# Editing a nanobody against a UPF0102 protein

The target is the UPF0102 protein SAMN05216340_11712 from Bacillota, or possibly one domain of it.

Target sequence: MKNMGLWGENKAVEFLKAKNYTILARNYHSRFGEIDIIARKQNTIIFVEVKTRKNTAFGFPAEFVDYQKQQKIMKTAQLYINDNFNAEFDYRFDIIEVFHYDDNKVKFNHLKGAFEL

The binder is a 124-residue nanobody, starting from this sequence: ELQLVESGGGLVQAGGSLTVSCAASGRSISSFDMGWSRQAPGKERELVAGIDKNGYTNYADSVKGRFTISRDNAKNTLYLQMNSLKPEDTAMYYCAADRLLSSSPNQDIYEIYWGQGTQVTVSG

Structure prediction before any mutation:
Amino acid sequence: MKNMGLWGENKAVEFLKAKNYTILARNYHSRFGEIDIIARKQNTIIFVEVKTRKNTAFGFPAEFVDYQKQQKIMKTAQLYINDNFNAEFDYRFDIIEVFHYDDNKVKFNHLKGAFEL
Amino acid sequence: ELQLVESGGGLVQAGGSLTVSCAASGRSISSFDMGWSRQAPGKERELVAGIDKNGYTNYADSVKGRFTISRDNAKNTLYLQMNSLKPEDTAMYYCAADRLLSSSPNQDIYEIYWGQGTQVTVSG
Repeated sequence: MKNMGLWGENKAVEFLKAKNYTILARNYHSRFGEIDIIARKQNTIIFVEVKTRKNTAFGFPAEFVDYQKQQKIMKTAQLYINDNFNAEFDYRFDIIEVFHYDDNKVKFNHLKGAFEL
Repeated sequence: ELQLVESGGGLVQAGGSLTVSCAASGRSISSFDMGWSRQAPGKERELVAGIDKNGYTNYADSVKGRFTISRDNAKNTLYLQMNSLKPEDTAMYYCAADRLLSSSPNQDIYEIYWGQGTQVTVSG
């Protein structure tokens, strides 16, 4: 059956759609790495890394993607940009942490612009 | 702790109407944005209708003009009136409550509650 990472990614997609983002791609792969979600809001293309956690401590400390992972995401994003000729857009890299409490409650920590090229 | 319980689902003929309800308990819904989503077998869950805490509504294109979302904060209840039902509307319908817990320039934290769903089946 579906693993916790896929569940978290599905929840992040639902969350983004509820906040008026358009989902352009999921699980976009390149020779450098992968991007969990590619979305658009207005003139911004957003590359999203999803982190799923089974529980949470009070005060949700920001969860950072390590430098090597950031580089893989950025290289993969550059390939996506080149292939789709979206030079007129702004680009942003986000992290969405999805915290599973139980089947009926989820919390989201949406870190906008969490890293840059 | 917010709990959401949907009701009012059932079997209905194409062209018919149905109202589903979502009763909330444990906390008031007045500070929450509320919404309905649905999931048909083998399909992804999709947003159907939303109503923010100020009463502003939005709808998926597939249901505009046929479905009406409303909220009654005094009764702690969310409604979805579904008219002109089609077989494509057959799905499990889920109530959701969404609240922004904190916000800063680059970070938003939300909590979301979901109900267990109520089945709507449109035949014909």

The target site combines a helix face (Lys11 to Lys19), a strand (Lys105 to Lys112) and a few nearby residues. Numbering is sequential along each chain and follows no antibody scheme. All structures and binding outcomes here are computed rather than measured.

## Trial 1: p.Tyr110Met

Problem: What would you expect p.Tyr110Met, in the binder's CDR3 loop, to do to binding strength?

Solution: It is predicted to weaken it. Like tyrosine, methionine touches target Phe15 and Lys19 and forms a backbone hydrogen bond with target Phe108. Contacts elsewhere with target Ala18, Arg26 and Phe60 disappear, so a flexible chain may position the binder less well than a ring. The starting design remains the running best.

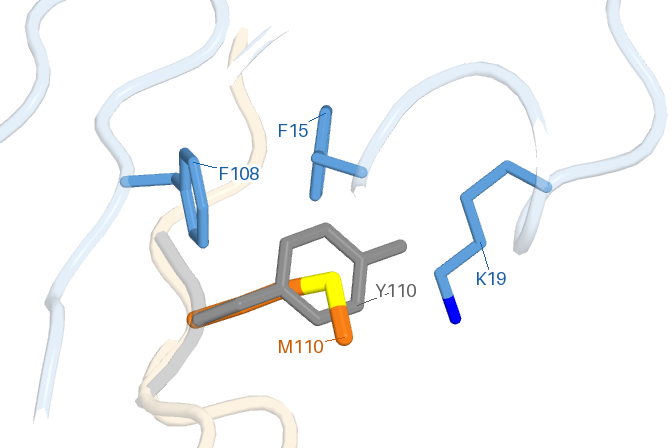
The p.Tyr110Met edit beside target Phe15, Lys19 and Phe108, with the old side chain gray, the new one orange and target residues blue. In every panel, a dashed line is a polar contact in that particular model; the discussion ignores those that don't recur across predictions.

## Trial 2: p.Asp108Glu

Problem: Is the CDR3 variant p.Asp108Glu predicted to lose affinity?

Solution: No, predicted affinity is about the same. Both acids form a salt bridge with target Lys112 and a backbone hydrogen bond with target His110, so the extra length seems tolerated. Binder Gln116 loses its hydrogen bond to target Asn104. The edit is not kept.

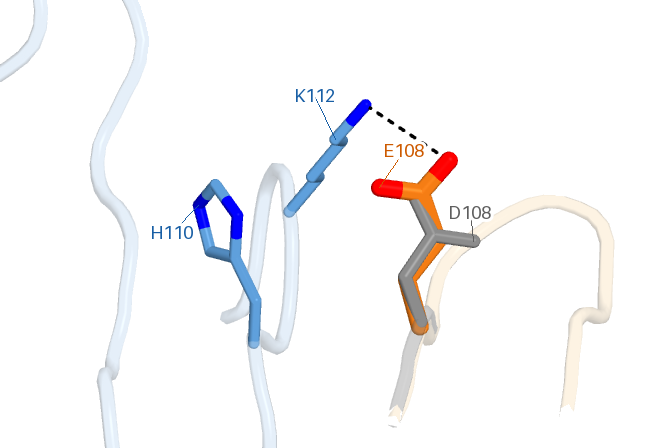
The p.Asp108Glu edit beside target His110 and Lys112.

## Trial 3: p.Asp108Tyr

Problem: If you tried p.Asp108Tyr in the binder, what outcome would you anticipate?

Solution: A large predicted decline. Tyrosine is bulky and lacks the charge that pairs aspartate with target Lys112, which may explain the result. The variant cannot be placed reliably on the target, so its contacts are unknown. It is dropped.

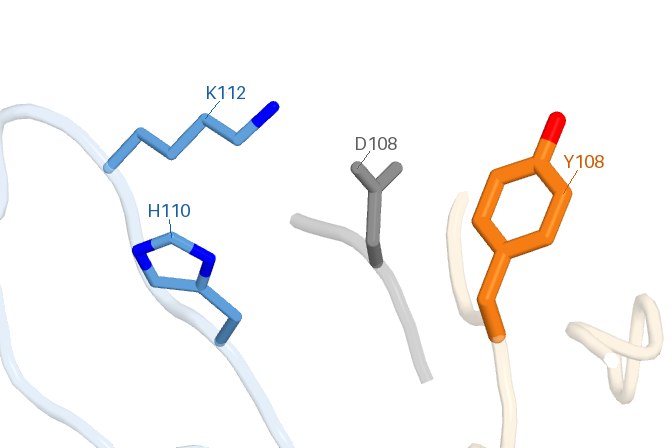
The p.Asp108Tyr variant laid onto the earlier design's pose, beside target His110 and Lys112.

## Trial 4: p.Ile112Val

Problem: Is the CDR3 variant p.Ile112Val predicted to bind more strongly?

Solution: Yes, modelled binding is stronger. Valine, one carbon smaller, keeps the backbone hydrogen bond to target Val106 and still rests against target Phe108. Binder Ile109 meanwhile trades target Phe60 for target Phe58. The loop may settle more comfortably, though the local contacts show no clear cause. This variant becomes the running best.

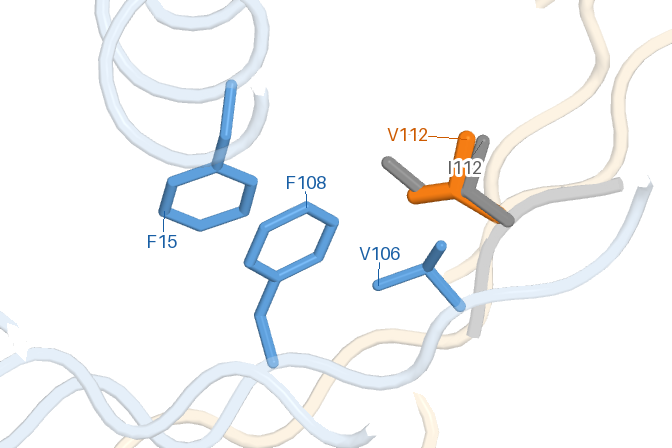
The p.Ile112Val edit beside target Phe15, Val106 and Phe108.

## Trial 5: p.Ser28Thr

Problem: Does p.Ser28Thr, in CDR1, make the modelled association less stable?

Solution: No, predicted stability is about the same. Neither serine nor threonine makes lasting contact with the target, so the added methyl group probably has nothing to act on. The edit is not kept.

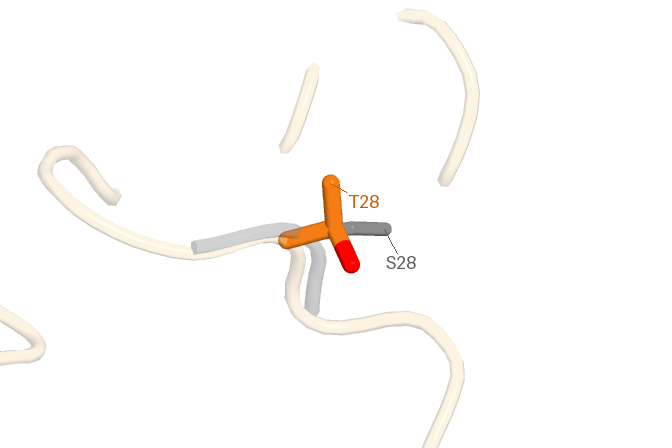
The p.Ser28Thr edit, with no target residue close enough to draw.

## Trial 6: p.Tyr113Ile

Problem: What, if anything, would you expect p.Tyr113Ile in CDR3 to do to binding strength?

Solution: Essentially nothing is predicted to change. Tyrosine lies against target Lys105, whereas isoleucine only grazes it and target Asn104. Binder Glu111 gains packing against that lysine as binder Glu1 loses it, perhaps helping to even things out. The running best stays.

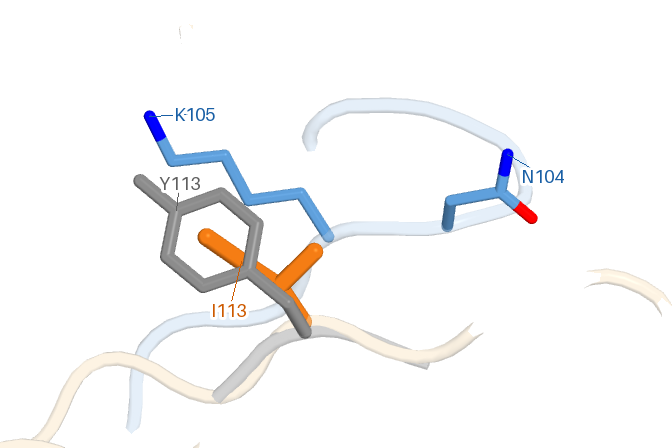
The p.Tyr113Ile edit beside target Asn104 and Lys105.

## Trial 7: p.Tyr110Leu

Problem: Is the p.Tyr110Leu variant expected to lose affinity?

Solution: Yes, predicted affinity falls sharply. Leucine retains the contact with target Phe15 and the backbone bond to target Phe108, but no longer reaches target Lys19. Binder Ile109 also parts from target Asn109. Hydrophobicity alone seems a poor substitute for a broad ring, and the edit is dropped.

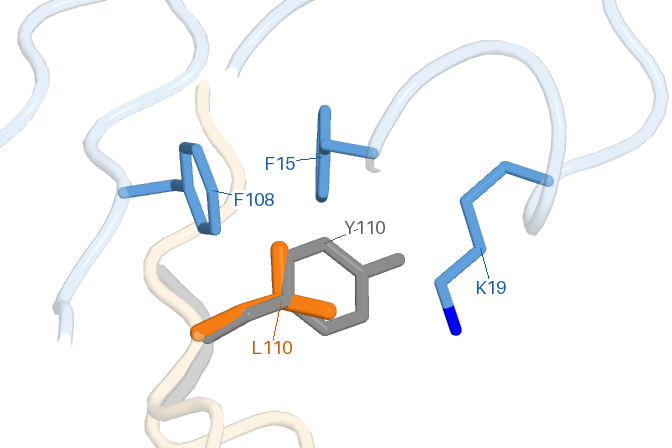
The p.Tyr110Leu edit beside target Phe15, Lys19 and Phe108.

## Trial 8: p.Gln107Tyr

Problem: If you tried p.Gln107Tyr in CDR3, what outcome would you anticipate?

Solution: A decline in predicted binding. Glutamine hydrogen-bonds to target Asn109 and nestles against both it and target Leu111. Tyrosine keeps only the leucine contact, suggesting that its rigid ring cannot place a polar group where the amide sat. The edit is dropped.

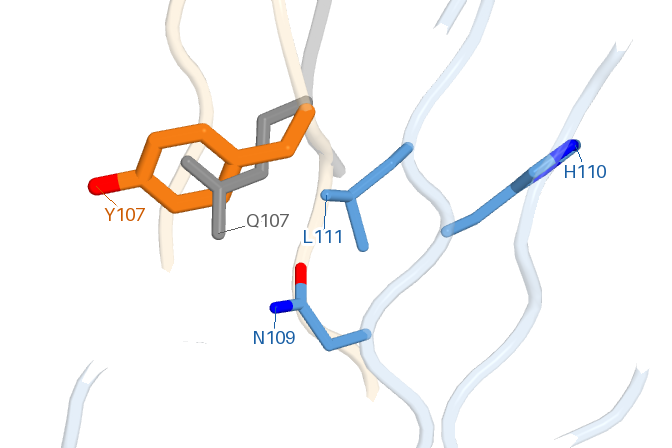
The p.Gln107Tyr edit beside target Asn109, His110 and Leu111.

## Trial 9: p.Asp108Glu + p.Ile109Val

Problem: Is the CDR3 variant p.Asp108Glu + p.Ile109Val predicted to bind more strongly?

Solution: Yes, computed binding is stronger. Binder Glu108 keeps the backbone bond to target His110 and the salt bridge to target Lys112. Binder Val109, like isoleucine, touches target Phe58 and Asn109, so the contacts do not explain the gain. Glutamate alone was neutral on the starting design, which points to valine or the combination, but valine is not tested alone here. Both edits enter the running best.

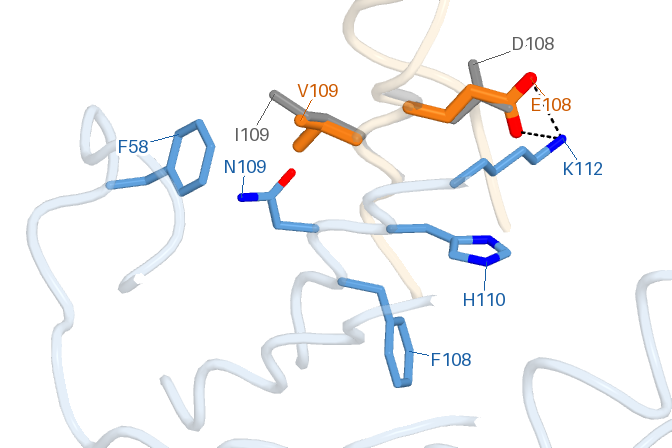
The p.Asp108Glu + p.Ile109Val edits beside target Phe58, Phe108, Asn109, His110 and Lys112.

## Trial 10: p.Tyr110Val

Problem: Does p.Tyr110Val make the modelled association less stable?

Solution: Yes, it is predicted to be less stable. Valine preserves the contact with target Phe15 and the backbone bond to target Phe108, but appears too short to reach target Lys19. Binder Val109 replaces binder Glu111 against target Lys107, and binder Glu108 adds packing against target Lys112, apparently without making up the loss. The edit is dropped.

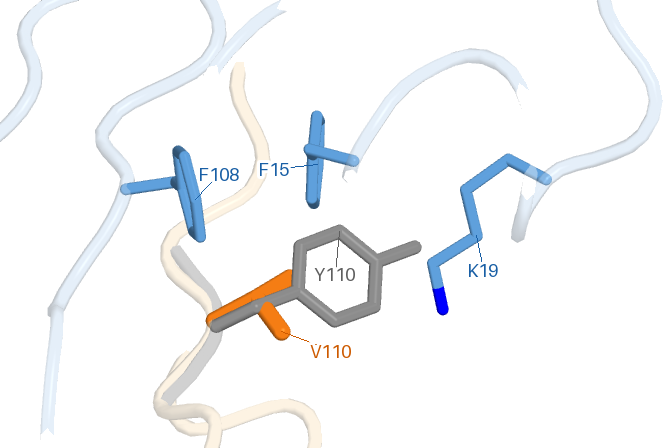
The p.Tyr110Val edit beside target Phe15, Lys19 and Phe108.

## Trial 11: p.Asn58Lys

Problem: What would you expect p.Asn58Lys, in CDR2, to do to binding strength?

Solution: It is predicted to strengthen it. Asparagine has no consistent partner on the target, while lysine hydrogen-bonds to the backbone of target Ala18 and to target Asn20. Its longer chain probably brings a donor within reach of the helix end, where backbone carbonyls are often free. The edit joins the running best.

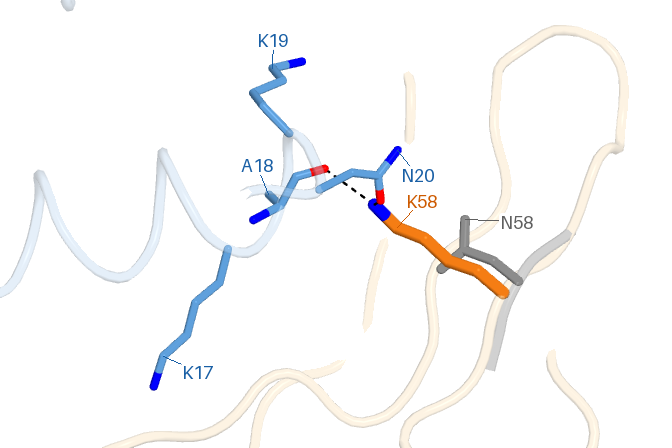
The p.Asn58Lys edit beside target Lys17, Ala18, Lys19 and Asn20.

## Trial 12: p.Asn106Tyr

Problem: Is the CDR3 variant p.Asn106Tyr predicted to lose affinity?

Solution: Yes, the predicted loss is large. Both residues form a backbone hydrogen bond with target Lys112, although elsewhere binder Arg45 loses a backbone hydrogen bond to target Lys17. The bulky ring may shift the binder, but the contacts hardly account for so steep a fall. The edit is dropped.

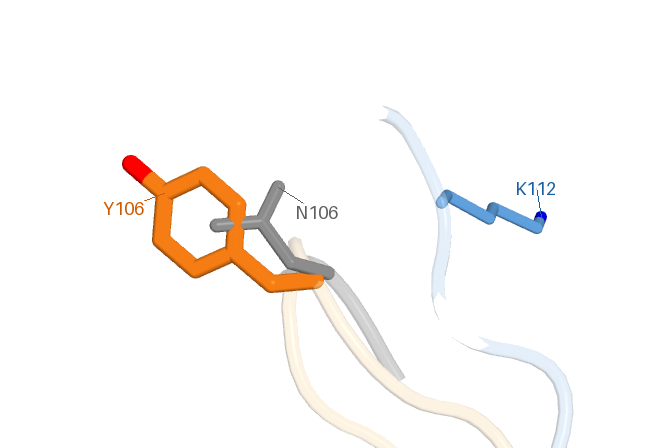
The p.Asn106Tyr edit beside target Lys112.

## Trial 13: p.Tyr110Trp + p.Tyr113Thr

Problem: If you tried p.Tyr110Trp + p.Tyr113Thr, what outcome would you anticipate?

Solution: Essentially no predicted change. Tryptophan spans target Phe15 and Lys19 as tyrosine does, and keeps the backbone bond to target Phe108. Threonine only brushes target Asn104 and Lys105, while binder Glu111 gains packing against that lysine. Another aromatic ring thus seems acceptable at binder position 110, though the two edits could offset each other. Neither is kept.

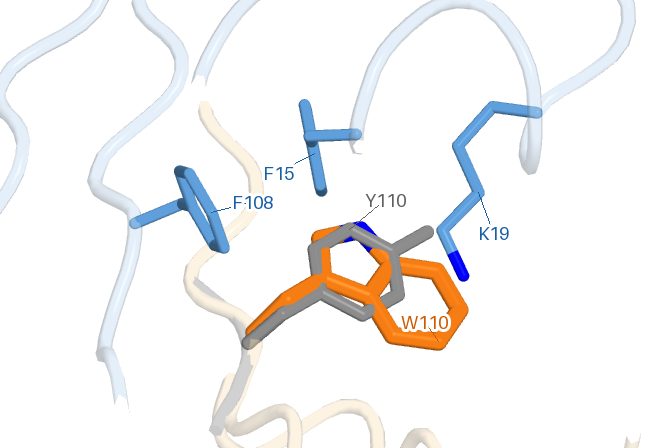
The p.Tyr110Trp edit beside target Phe15, Lys19 and Phe108.

## Trial 14: p.Gln107Leu

Problem: Is the p.Gln107Leu variant predicted to bind more strongly?

Solution: No, modelled binding is far weaker. Leucine still touches target Asn109 and Leu111 but cannot form glutamine's hydrogen bond to the asparagine. Binder Val109 also loses contact with target Phe58 and Asn109, suggesting that the amide helps hold this stretch of loop in place. The edit is dropped.

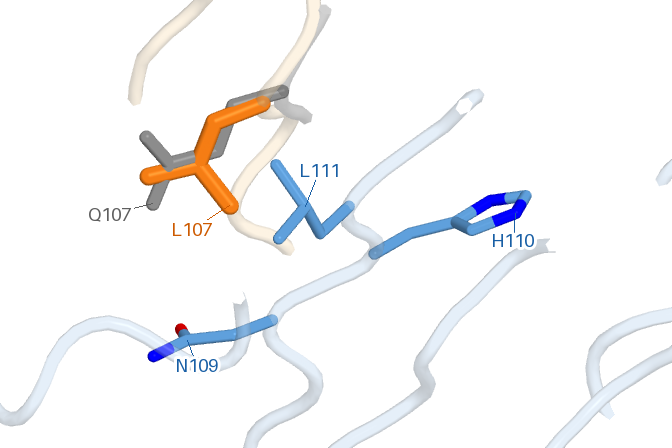
The p.Gln107Leu edit beside target Asn109, His110 and Leu111.

## Trial 15: p.Gln107Tyr

Problem: Does p.Gln107Tyr, now made on the current running best, make the modelled association less stable?

Solution: Yes, it is predicted to be much less stable. No dependable arrangement of the complex emerges, so the new contacts are unknown. Removing glutamine's hydrogen bond to target Asn109 is again a plausible cause, but it does not explain why the decline is larger than in trial 8. The edit is dropped.

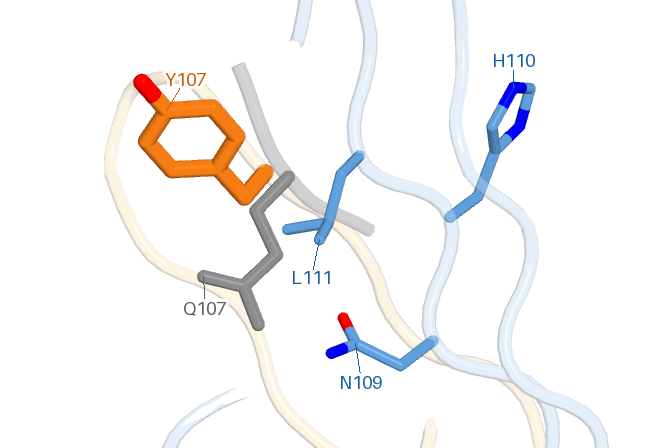
The p.Gln107Tyr variant laid onto the earlier design's pose, beside target Asn109, His110 and Leu111.

## Trial 16: p.Lys58Tyr + p.Tyr110Gln

Problem: What would you expect p.Lys58Tyr + p.Tyr110Gln to do to binding strength?

Solution: The pair is predicted to weaken it greatly. Binder Tyr58 gives up lysine's hydrogen bonds to target Ala18 and Asn20. Binder Gln110 keeps the contacts with target Phe15 and Phe108, but meets target Lys19 through a hydrogen bond instead of packing. Binder Arg45 also loses its salt bridge to target Glu14 and its backbone bond to target Lys17. Either edit or both could be responsible, and neither is kept.

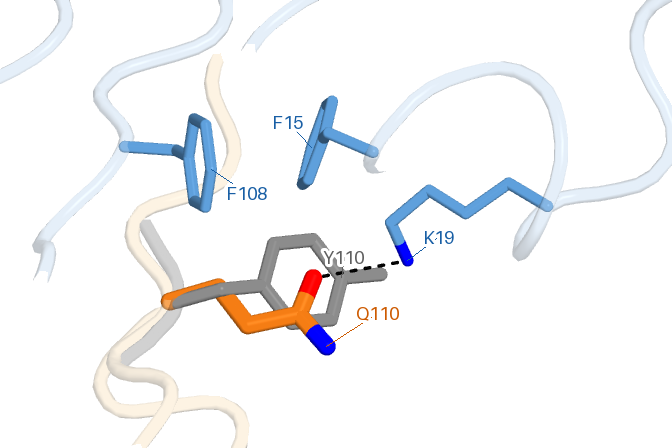
The p.Tyr110Gln edit beside target Phe15, Lys19 and Phe108.

## Trial 17: p.Asp98Trp

Problem: Is the CDR3 variant p.Asp98Trp expected to lose affinity?

Solution: Yes, predicted affinity falls. Aspartate's salt bridge with target Lys19 gives way to tryptophan resting against target Ala18. New hydrogen bonds link binder Tyr110 to target Lys19 and binder Trp114 to target Glu14, but they seem not to repay the lost charge pair. The edit is dropped.

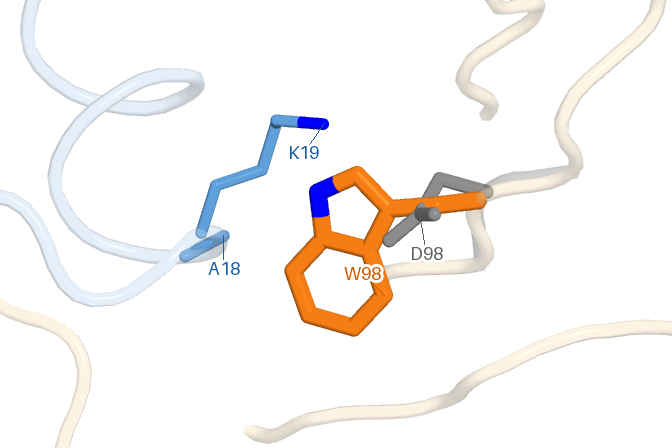
The p.Asp98Trp edit beside target Ala18 and Lys19.

## The overall best design

The best design carries p.Asn58Lys + p.Asp108Glu + p.Ile109Val + p.Ile112Val. It is predicted to bind far better than the starting design, and its interface is modelled with confidence.

Final sequence: ELQLVESGGGLVQAGGSLTVSCAASGRSISSFDMGWSRQAPGKERELVAGIDKNGYTKYADSVKGRFTISRDNAKNTLYLQMNSLKPEDTAMYYCAADRLLSSSPNQEVYEVYWGQGTQVTVSG

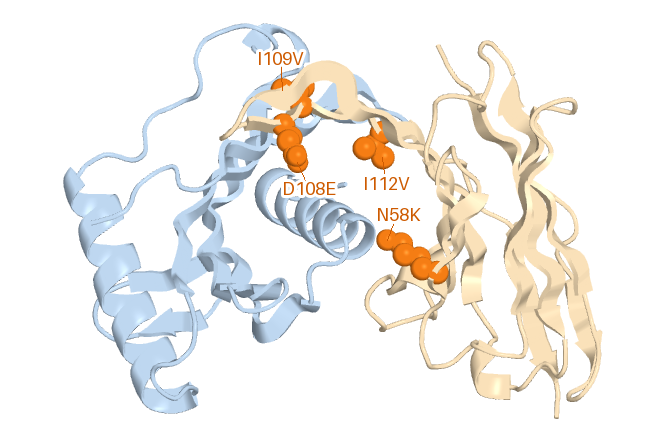
The whole final complex, with the target pale blue, the binder pale orange and side chains that differ from the start as orange spheres.

## What this target wants from a binder

The predictions favor a CDR3 that runs along the target strand, with backbone hydrogen bonds from binder positions 106, 108, 110 and 112. Along it, they favor glutamine at binder 107 to hydrogen-bond with target Asn109, and an aromatic ring at binder 110 to span target Phe15 and Lys19. Compact valine suits binder 112 and, at least alongside binder Glu108, binder 109.

Acids at binder 98 and 108 pair with target Lys19 and Lys112 respectively, while lysine at binder 58 reaches target Ala18 and Asn20. Binder positions 28 and 113 appear tolerant of the edits tried.

The predictions argue against trading either acid for a bulky aromatic, putting tyrosine at binder 106, replacing the amide at binder 107 with leucine or tyrosine, or removing the ring at binder 110.